# Nanobody replacements against a calcineurin-like phosphoesterase domain-containing protein

The target is a calcineurin-like phosphoesterase domain-containing protein.

Target sequence: MSQKVFIISDTHFSHNNVITYENRPFKDTNEMDEYMIKKWNDVVSENDLVFHLGDVSISGAKKSEEVLKQLNGRKILILGNHDRLTKTKWRKLGFEPHGHYLYKDFLLTHIPVDEIPLKVAVEEGFLKGNIHGHTHSNNQHLPRELYKCCCVELIAYTPVLFDEFVSI

Starting nanobody, numbered sequentially along the chain: QVQLQESGGGLVQAGGSLRLSCAASGSGHKEYLMGWYRQAPGKQREFVAISFDGTPFIAGSVKGRFTISRDNAKNTVYLQMNSLEPEDTAVYYCNVRAGDDQYWGQGTQVTVSA

Predicted starting complex, target first:
């Protein structure tokens, strides 16, 4: 069986305030975490790969670490501003941390990169675009020919197949 | 926390060369996006070059004259500026992105005389 590759970002597991900030359809973090764990594990198998583009969970909480250990698959983490654990700790939780990542000619980052250098790279054929998190629902100002956002609010709180995500 | 050390600017005649360098030091995850921007008097700051994982992106206005390279062991980025023209006169800023955080150098004056 070939490995499937998924993408997702800004899960914010166990983060109570994100529910209000982003109008997430959950009453509390228990409901949010249980929903996203189920959606993740319904599509991701243990041999599959997930790119997580940052802001995984509230840092340092034992509850959030217990959530992360339940997630299927191999994880490459593109570090966001809330992802404050050490490399060793992330690896113990099953996440391989990176500052950015190049995959199938897409640049994967947490925050969108500057538009002008990105446009140069796309026009010259080096990149197909920048996949990012961070902006949640506030991303309409970014040109769609250059940027794609994989924040959970935009992908039904479920990891999506990479090849399907970049085809839309 | 990332600290930046810039060097290499100055005054040069048209047609000459300069090499700028910017060394990044700090703790944490060291996979930086590193590059250069410049700002001429009365103009907006503009992209010059950026490098990550050995992949360069060069602004069209300087392509063929400027090159960017990186020493990963030293976390140092270089901008080699050849065939300099008076319109290249600007303050050159090192830019380093470490995850979500961006750091800017204090700027290095490059002046190209006719």
């Amino acid at each position: 069986m070939s490995q499937k590759v998924f993408i997702i970002s800004d899960t914010h597991f166990s983060h109570n305030n994100v529910i209000t900030y982003e109008n997430r359809p959950f009453k509390d973090t228990n409901e949010m975490d249980e929903y996203m764990i189920k959606k993740w594990n319904d599509v991701v198998s243990e041999n599959d790969l997930v790119f997580h583009l940052g802001d995984v969970s509230i840092s340092g909480a034992k509850k959030s670490e217990e959530v992360l250990k339940q997630l299927n698959g191999r994880k490459i983490l593109i570090l966001g501003n809330h992802d404050r654990l050490t490399k060793t700790k992330w690896r113990k939780l099953g996440f391989e941390p990176h500052g950015h990542y190049l995959y199938k000619d897409f640049l994967l980052t947490h925050i969108p990169v500057d538009e002008i250098p990105l446009k140069v790279a796309v026009e010259e054929g080096f990149l197909k675009g920048n996949i990012h998190g961070h902006t949640h629902s506030n991303n309409q100002h970014l040109p769609r020919e250059l940027y794609k956002c994989c924040c959970v609010e935009l992908i039904a709180y479920t990891p999506v197949l990479f090849d399907e995500f970049v085809s839309i | 926390q990332v600290q930046l050390q810039e060097s290499g600017g100055g005054l040069v005649q048209a047609g000459g060369s300069l090499r700028l360098s910017c060394a990044a030091s700090g703790s944490g995850h060291k996979e930086y996006l590193m590059g250069w921007y410049r700002q001429a008097p009365g103009k907006q700051r503009e992209f010059v070059a950026i490098s990550f994982d050995g992949t360069p992106f060069i602004a069209g206005s300087v392509k063929g004259r400027f090159t960017i390279s990186r020493d990963n062991a030293k976390n140092t980025v270089y901008l080699q500026m050849n065939s300099l023209e008076p319109e290249d006169t600007a303050v050159y800023y090192c830019n380093v992105r470490a995850g979500d955080d961006q750091y800017w150098g204090q700027g290095t004056q490059v002046t190209v005389s006719a």

Every structure and binding outcome here is a computational prediction, not a measurement.

## The binder's CDR3 and CDR1 loops

Relative to the starting design, R to G at position 97 makes the nanobody a far poorer predicted binder. In CDR3, R97 hydrogen-bonds to the backbone of target I111 and P112 and rests against I111. Glycine has no side chain for either job, and the mutant cannot be placed reliably on the target.

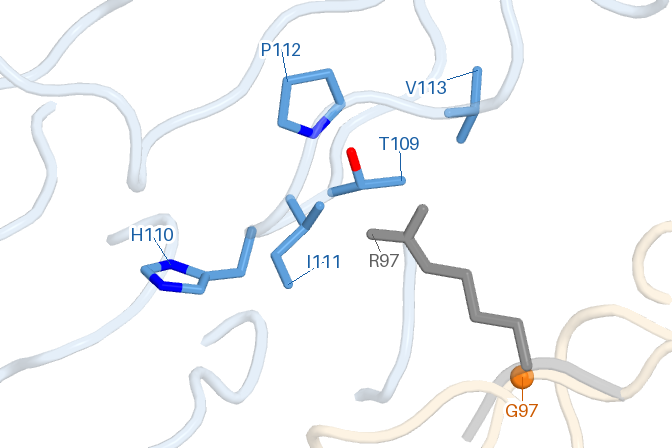
R to G at position 97, laid onto the earlier pose near target I111 and P112, with the old side chain gray, the new one orange and target residues blue. Throughout, dashed lines are the polar contacts of just the one model drawn; the discussion ignores those that don't recur across predictions.

Swapped into the working design, H to W at position 29 leaves predicted binding about the same. In CDR1, both rings lie against target L79, K87 and P97. The backbone of W29 adds a hydrogen bond to K87, while binder D53 loses its bond to target H100, so gain and loss may cancel. H29 stays.

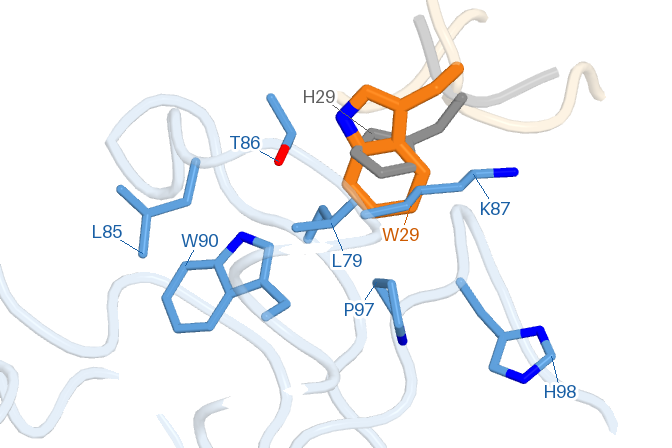
H to W at position 29, with target L79, K87 and P97.

Introduced into CDR3, D to E at position 100 is a large setback for modelled binding. D100 fits against target G80, N81, H110 and I111 and hydrogen-bonds to the N81 backbone, despite the like charge of target D55 nearby. The mutant has no dependable pose. Since the charge is unchanged, glutamate's extra length is the likely problem.

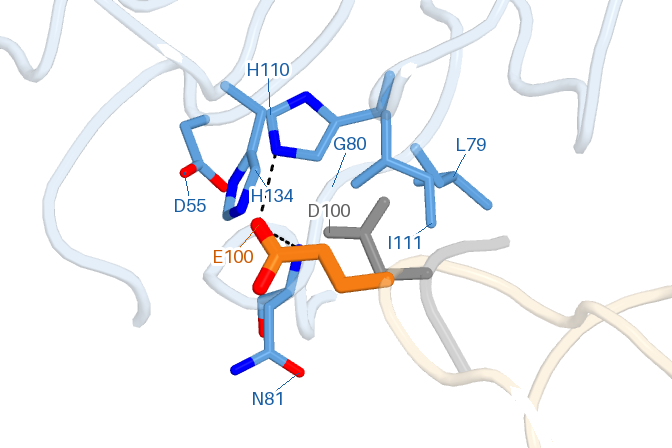
D to E at position 100, with target D55, N81, H110 and I111.

If the binder takes on Y to Q at position 32, its engagement with the target will likely be severely impaired. Y32 only grazes target H100, so its contacts do not explain why the mutant lacks a trustworthy pose. The aromatic ring may instead support the shape of CDR1.

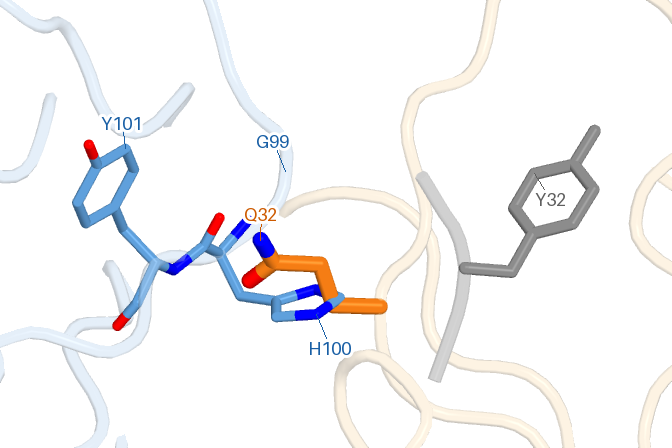
Y to Q at position 32, laid onto the earlier pose near target G99, H100 and Y101.

With H to F at position 29, predicted affinity roughly holds steady. F29 keeps no consistent contact with the target, giving up histidine's packing against L79, K87 and P97. That patch seems to contribute little in this design, and the replacement is not kept.

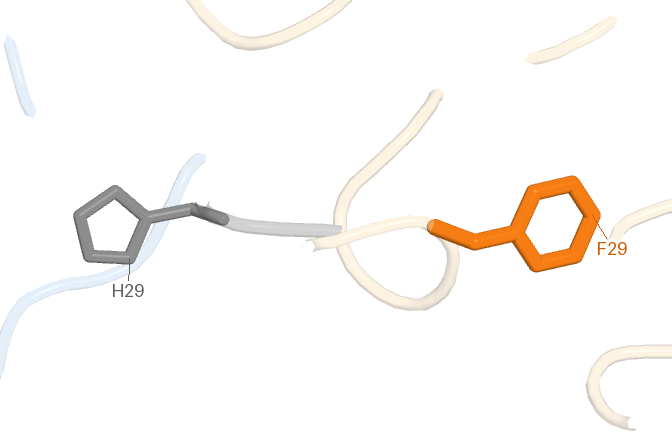
H to F at position 29, with the old binder laid onto the new pose and no target residue close enough to draw.

What R to K at position 97 does to computed binding is reduce it. Lysine forms a salt bridge with target D114 in place of arginine's bonds to the I111 and P112 backbone. Elsewhere, binder F52 reaches target L118 and binder D100 bonds to target H110, but binder D53 loses target H100. Positive charge alone appears insufficient: arginine's guanidinium can donate to several backbone carbonyls over a wider span.

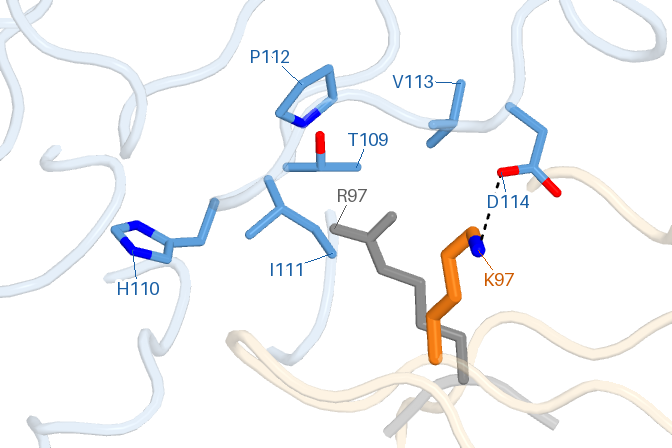
R to K at position 97, with target I111, P112 and D114.

Relative to the working design, Y to the target's N81 loop is brought by D to Y at position 100, which makes a much poorer predicted binder. No reliable pose replaces aspartate's fit between target N81 and I111. As with glutamate, the side chain is probably too large for the space.

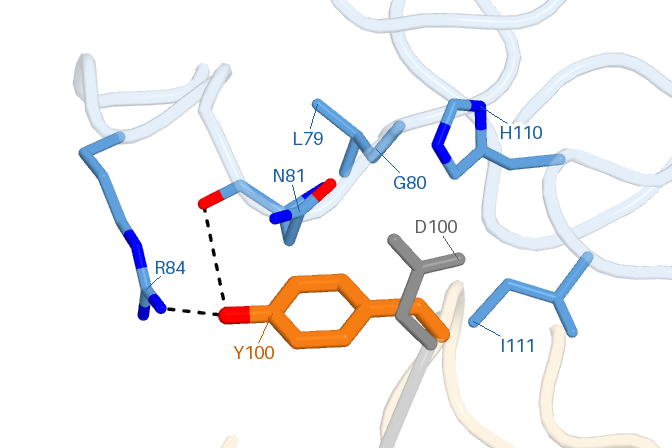
D to Y at position 100, with target N81, R84, H110 and I111.

## CDR2 and the neighboring end of CDR1

Swapped into CDR2, F to Y at position 57 sharply impairs predicted binding. F57 sits against the nonpolar target residues A121, F126 and L127, whereas the mutant's placement is uncertain. The added hydroxyl plausibly crowds this patch or is buried without a partner.

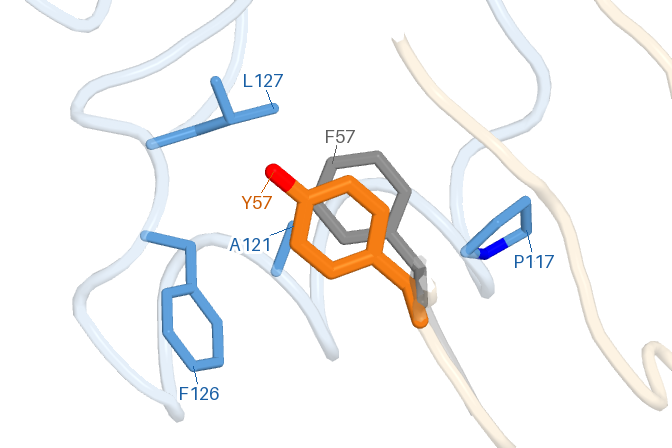
F to Y at position 57, with target P117, A121, F126 and L127.

Introduced into CDR1, L to H at position 33 is a major setback for computed binding. L33 presents a nonpolar surface to the ring of target H100. A polar, flat imidazole may be unable to reproduce that fit, and no convincing complex emerges.

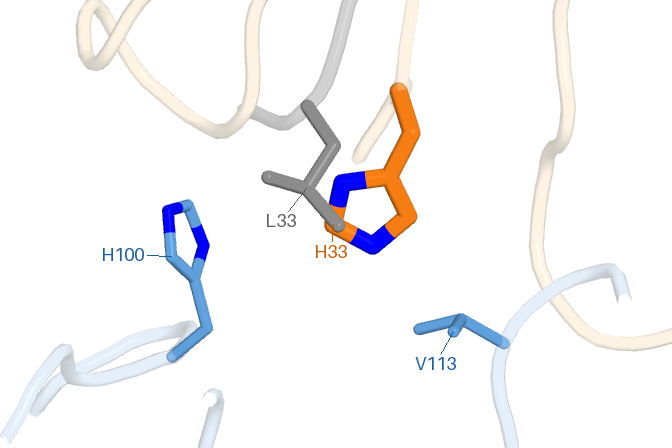
L to H at position 33, with target H100 and V113.

If the binder takes on I to M at position 50, its engagement will likely be enhanced. I50, in CDR2, hardly reaches target P117, while M50 packs against it. The longer, flexible side chain appears to close a small gap to this helix. The mutant becomes the working design.

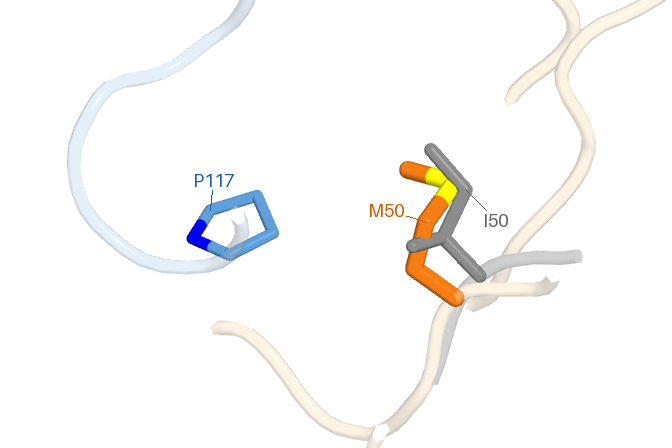
I to M at position 50, with target P117.

## Around the target's L79 to N81 loop

With D to S at position 100, predicted affinity falls. In the working design, D100 hydrogen-bonds to the backbone of both target N81 and I111. Serine bonds to the L79 backbone instead and touches G80, N81 and I111, but not H110. It may be too small to span the site as aspartate does.

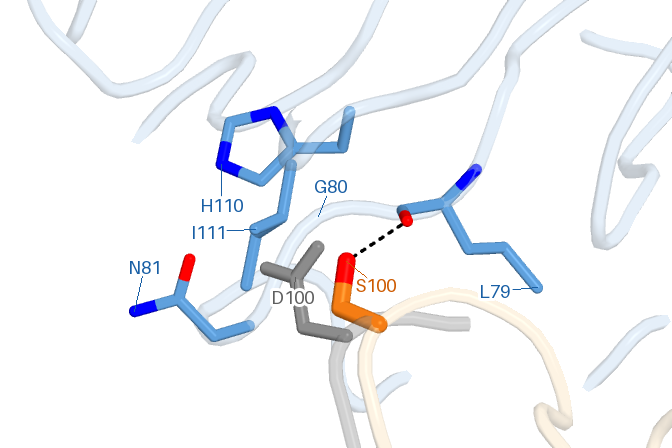
D to S at position 100, with target L79, G80, N81, H110 and I111.

What G to N at position 99 does to modelled binding is weaken it. Binder G99, in CDR3, only brushes the target's own G99. Asparagine gains a contact with target L79, but neighboring binder D100 loses its bond to the I111 backbone. The side chain may shift the loop without offering enough in return.

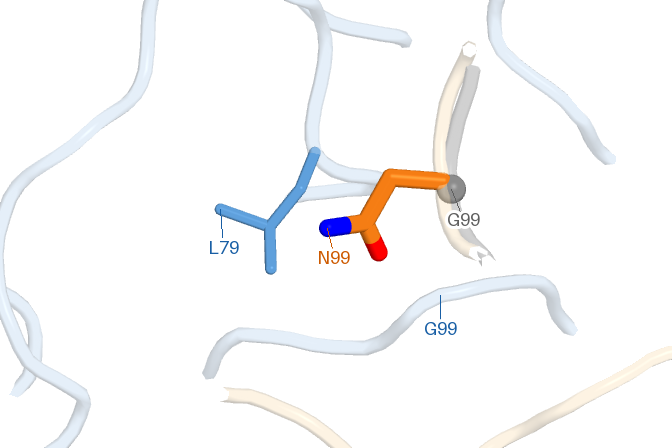
G to N at position 99, with target L79 and G99.

Relative to the working design, which now carries M50, H to F at position 29 makes a poorer predicted binder. Again the contacts with target L79, K87 and P97 disappear, although the backbone of binder E31 gains a bond to target H100. The contacts do not explain why a previously neutral replacement is costly here.

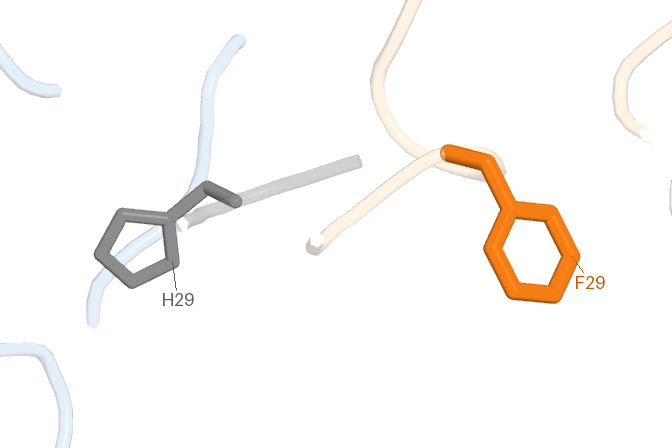
H to F at position 29, with the old binder laid onto the new pose and no target residue within drawing range.

## The target's A121 helix and I111 loop

Swapped into the working design, F to V at position 57 greatly boosts predicted binding. F57 here touches target V120, A121 and F126, and valine keeps the two helix residues, V120 and A121. Binder F52 gains target L127, while binder M50 loses P117. Taken with the tyrosine mutant, this suggests a tight nonpolar site where a smaller side chain lets CDR2 settle. V57 joins M50 in the working design.

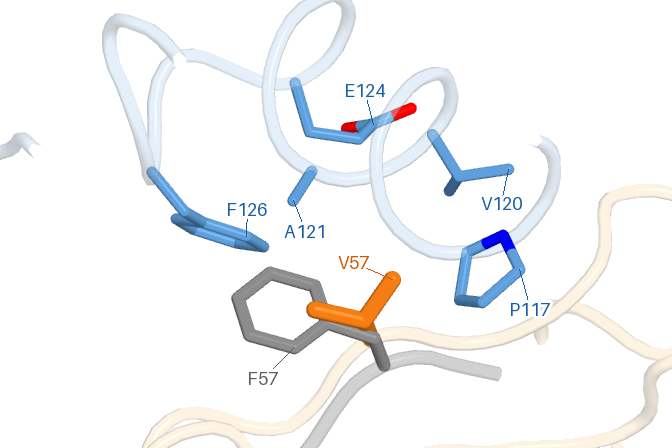
F to V at position 57, with target V120, A121 and F126.

Introduced into this binder, D to T at position 100 is a roughly neutral change for computed binding. Threonine lacks aspartate's bonds to the target N81 and I111 backbone but nestles against G80, N81, H110 and I111. Its methyl group may fill space that serine leaves empty, though the two are tested in different backgrounds. D100 stays.

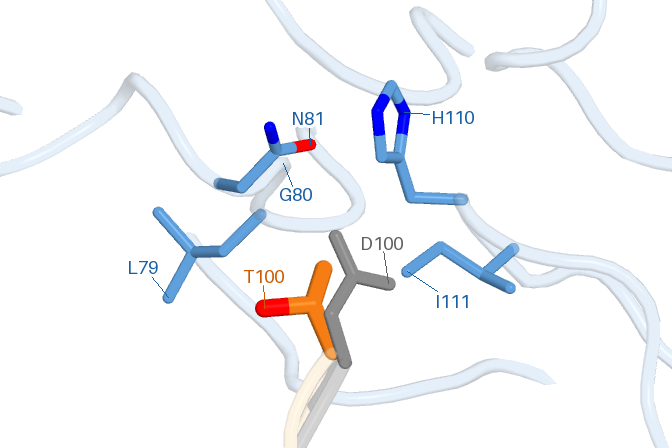
D to T at position 100, with target G80, N81, H110 and I111.

If the binder takes on K in place of G at position 99, its engagement will likely be preserved. Like asparagine, lysine reaches target L79 and costs binder D100 its bond to the I111 backbone. This time binder D101 gains a hydrogen bond to target N81 and binder F52 meets target V113, which may compensate. G99 stays.

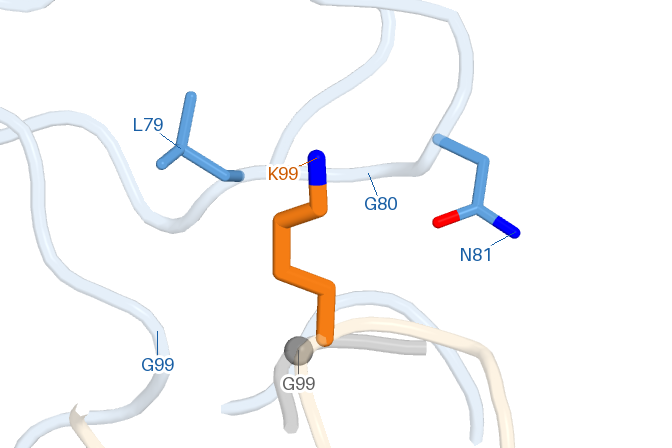
G to K at position 99, with target L79, G80, N81 and G99.

## Around the target's H100 and L107

With L to I at position 33, predicted affinity holds about steady. Isoleucine keeps the contact with target H100, while binder M50 regains target P117 and binder F52 picks up V113. Set beside histidine, this suggests that aliphatic character matters more than the exact branching. L33 is retained.

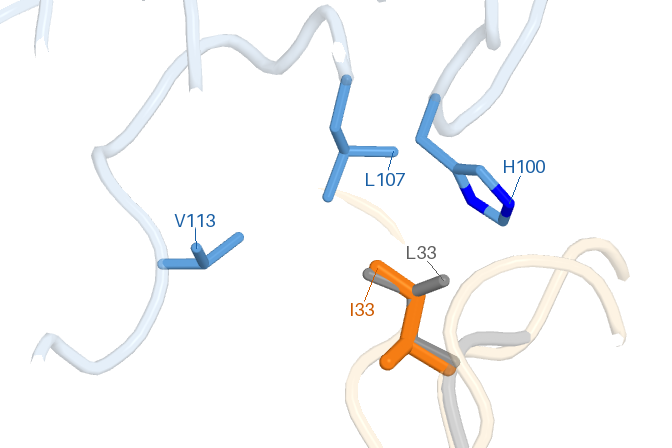
L to I at position 33, with target H100, L107 and V113.

What F to N at position 52 does to modelled binding is reduce it drastically. In CDR2, F52 lies against target L107, P117, A121 and L127, whereas asparagine only skims L127. A short polar amide probably leaves this hydrophobic pocket unfilled.

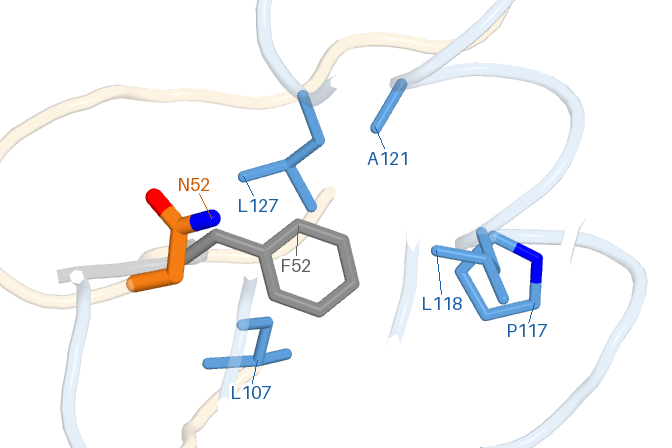
F to N at position 52, with target L107, P117, A121 and L127.

## What the target wants from a binder

The best design carries I to M at position 50 and F to V at position 57, and is predicted to bind far better than the start, in a confidently modelled complex.

Final sequence: QVQLQESGGGLVQAGGSLRLSCAASGSGHKEYLMGWYRQAPGKQREFVAMSFDGTPVIAGSVKGRFTISRDNAKNTVYLQMNSLEPEDTAVYYCNVRAGDDQYWGQGTQVTVSA

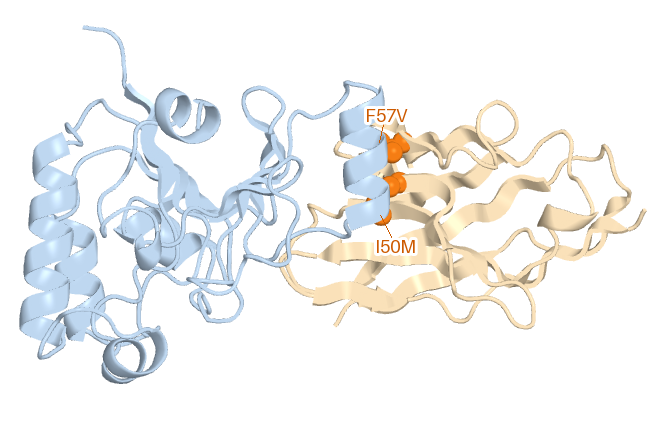
The whole final complex, with the target pale blue, the binder pale orange and the side chains that differ from the start as orange spheres.

The predictions favor well-sized nonpolar side chains on the target's hydrophobic face: a large ring at binder position 52 among target L107, P117, A121 and L127, and a small valine at 57 against V120 and A121. Methionine is favored at 50, although its P117 contact does not persist in the final model.

At the target's N81 and I111 loops, they favor arginine at binder position 97 for backbone hydrogen bonds and a compact aspartate or threonine at 100. In CDR1, they favor leucine or isoleucine at 33 against target H100, and keeping Y32. Positions 29 and 99 tolerate some replacements but gain from none of those tried.

Untested contacts complete the modelled interface: binder E31 with target H98 and G99, Y37 with D114, F47 with I116 and P117, D53 with H100, T55 with F126, and K63 in a salt bridge with E124.

The predictions argue against polar replacements at binder positions 33, 52 and 57, glutamine at 32, glycine or lysine at 97, and long or bulky side chains at 100. Serine at 100, asparagine at 99 and phenylalanine at 29 are milder liabilities.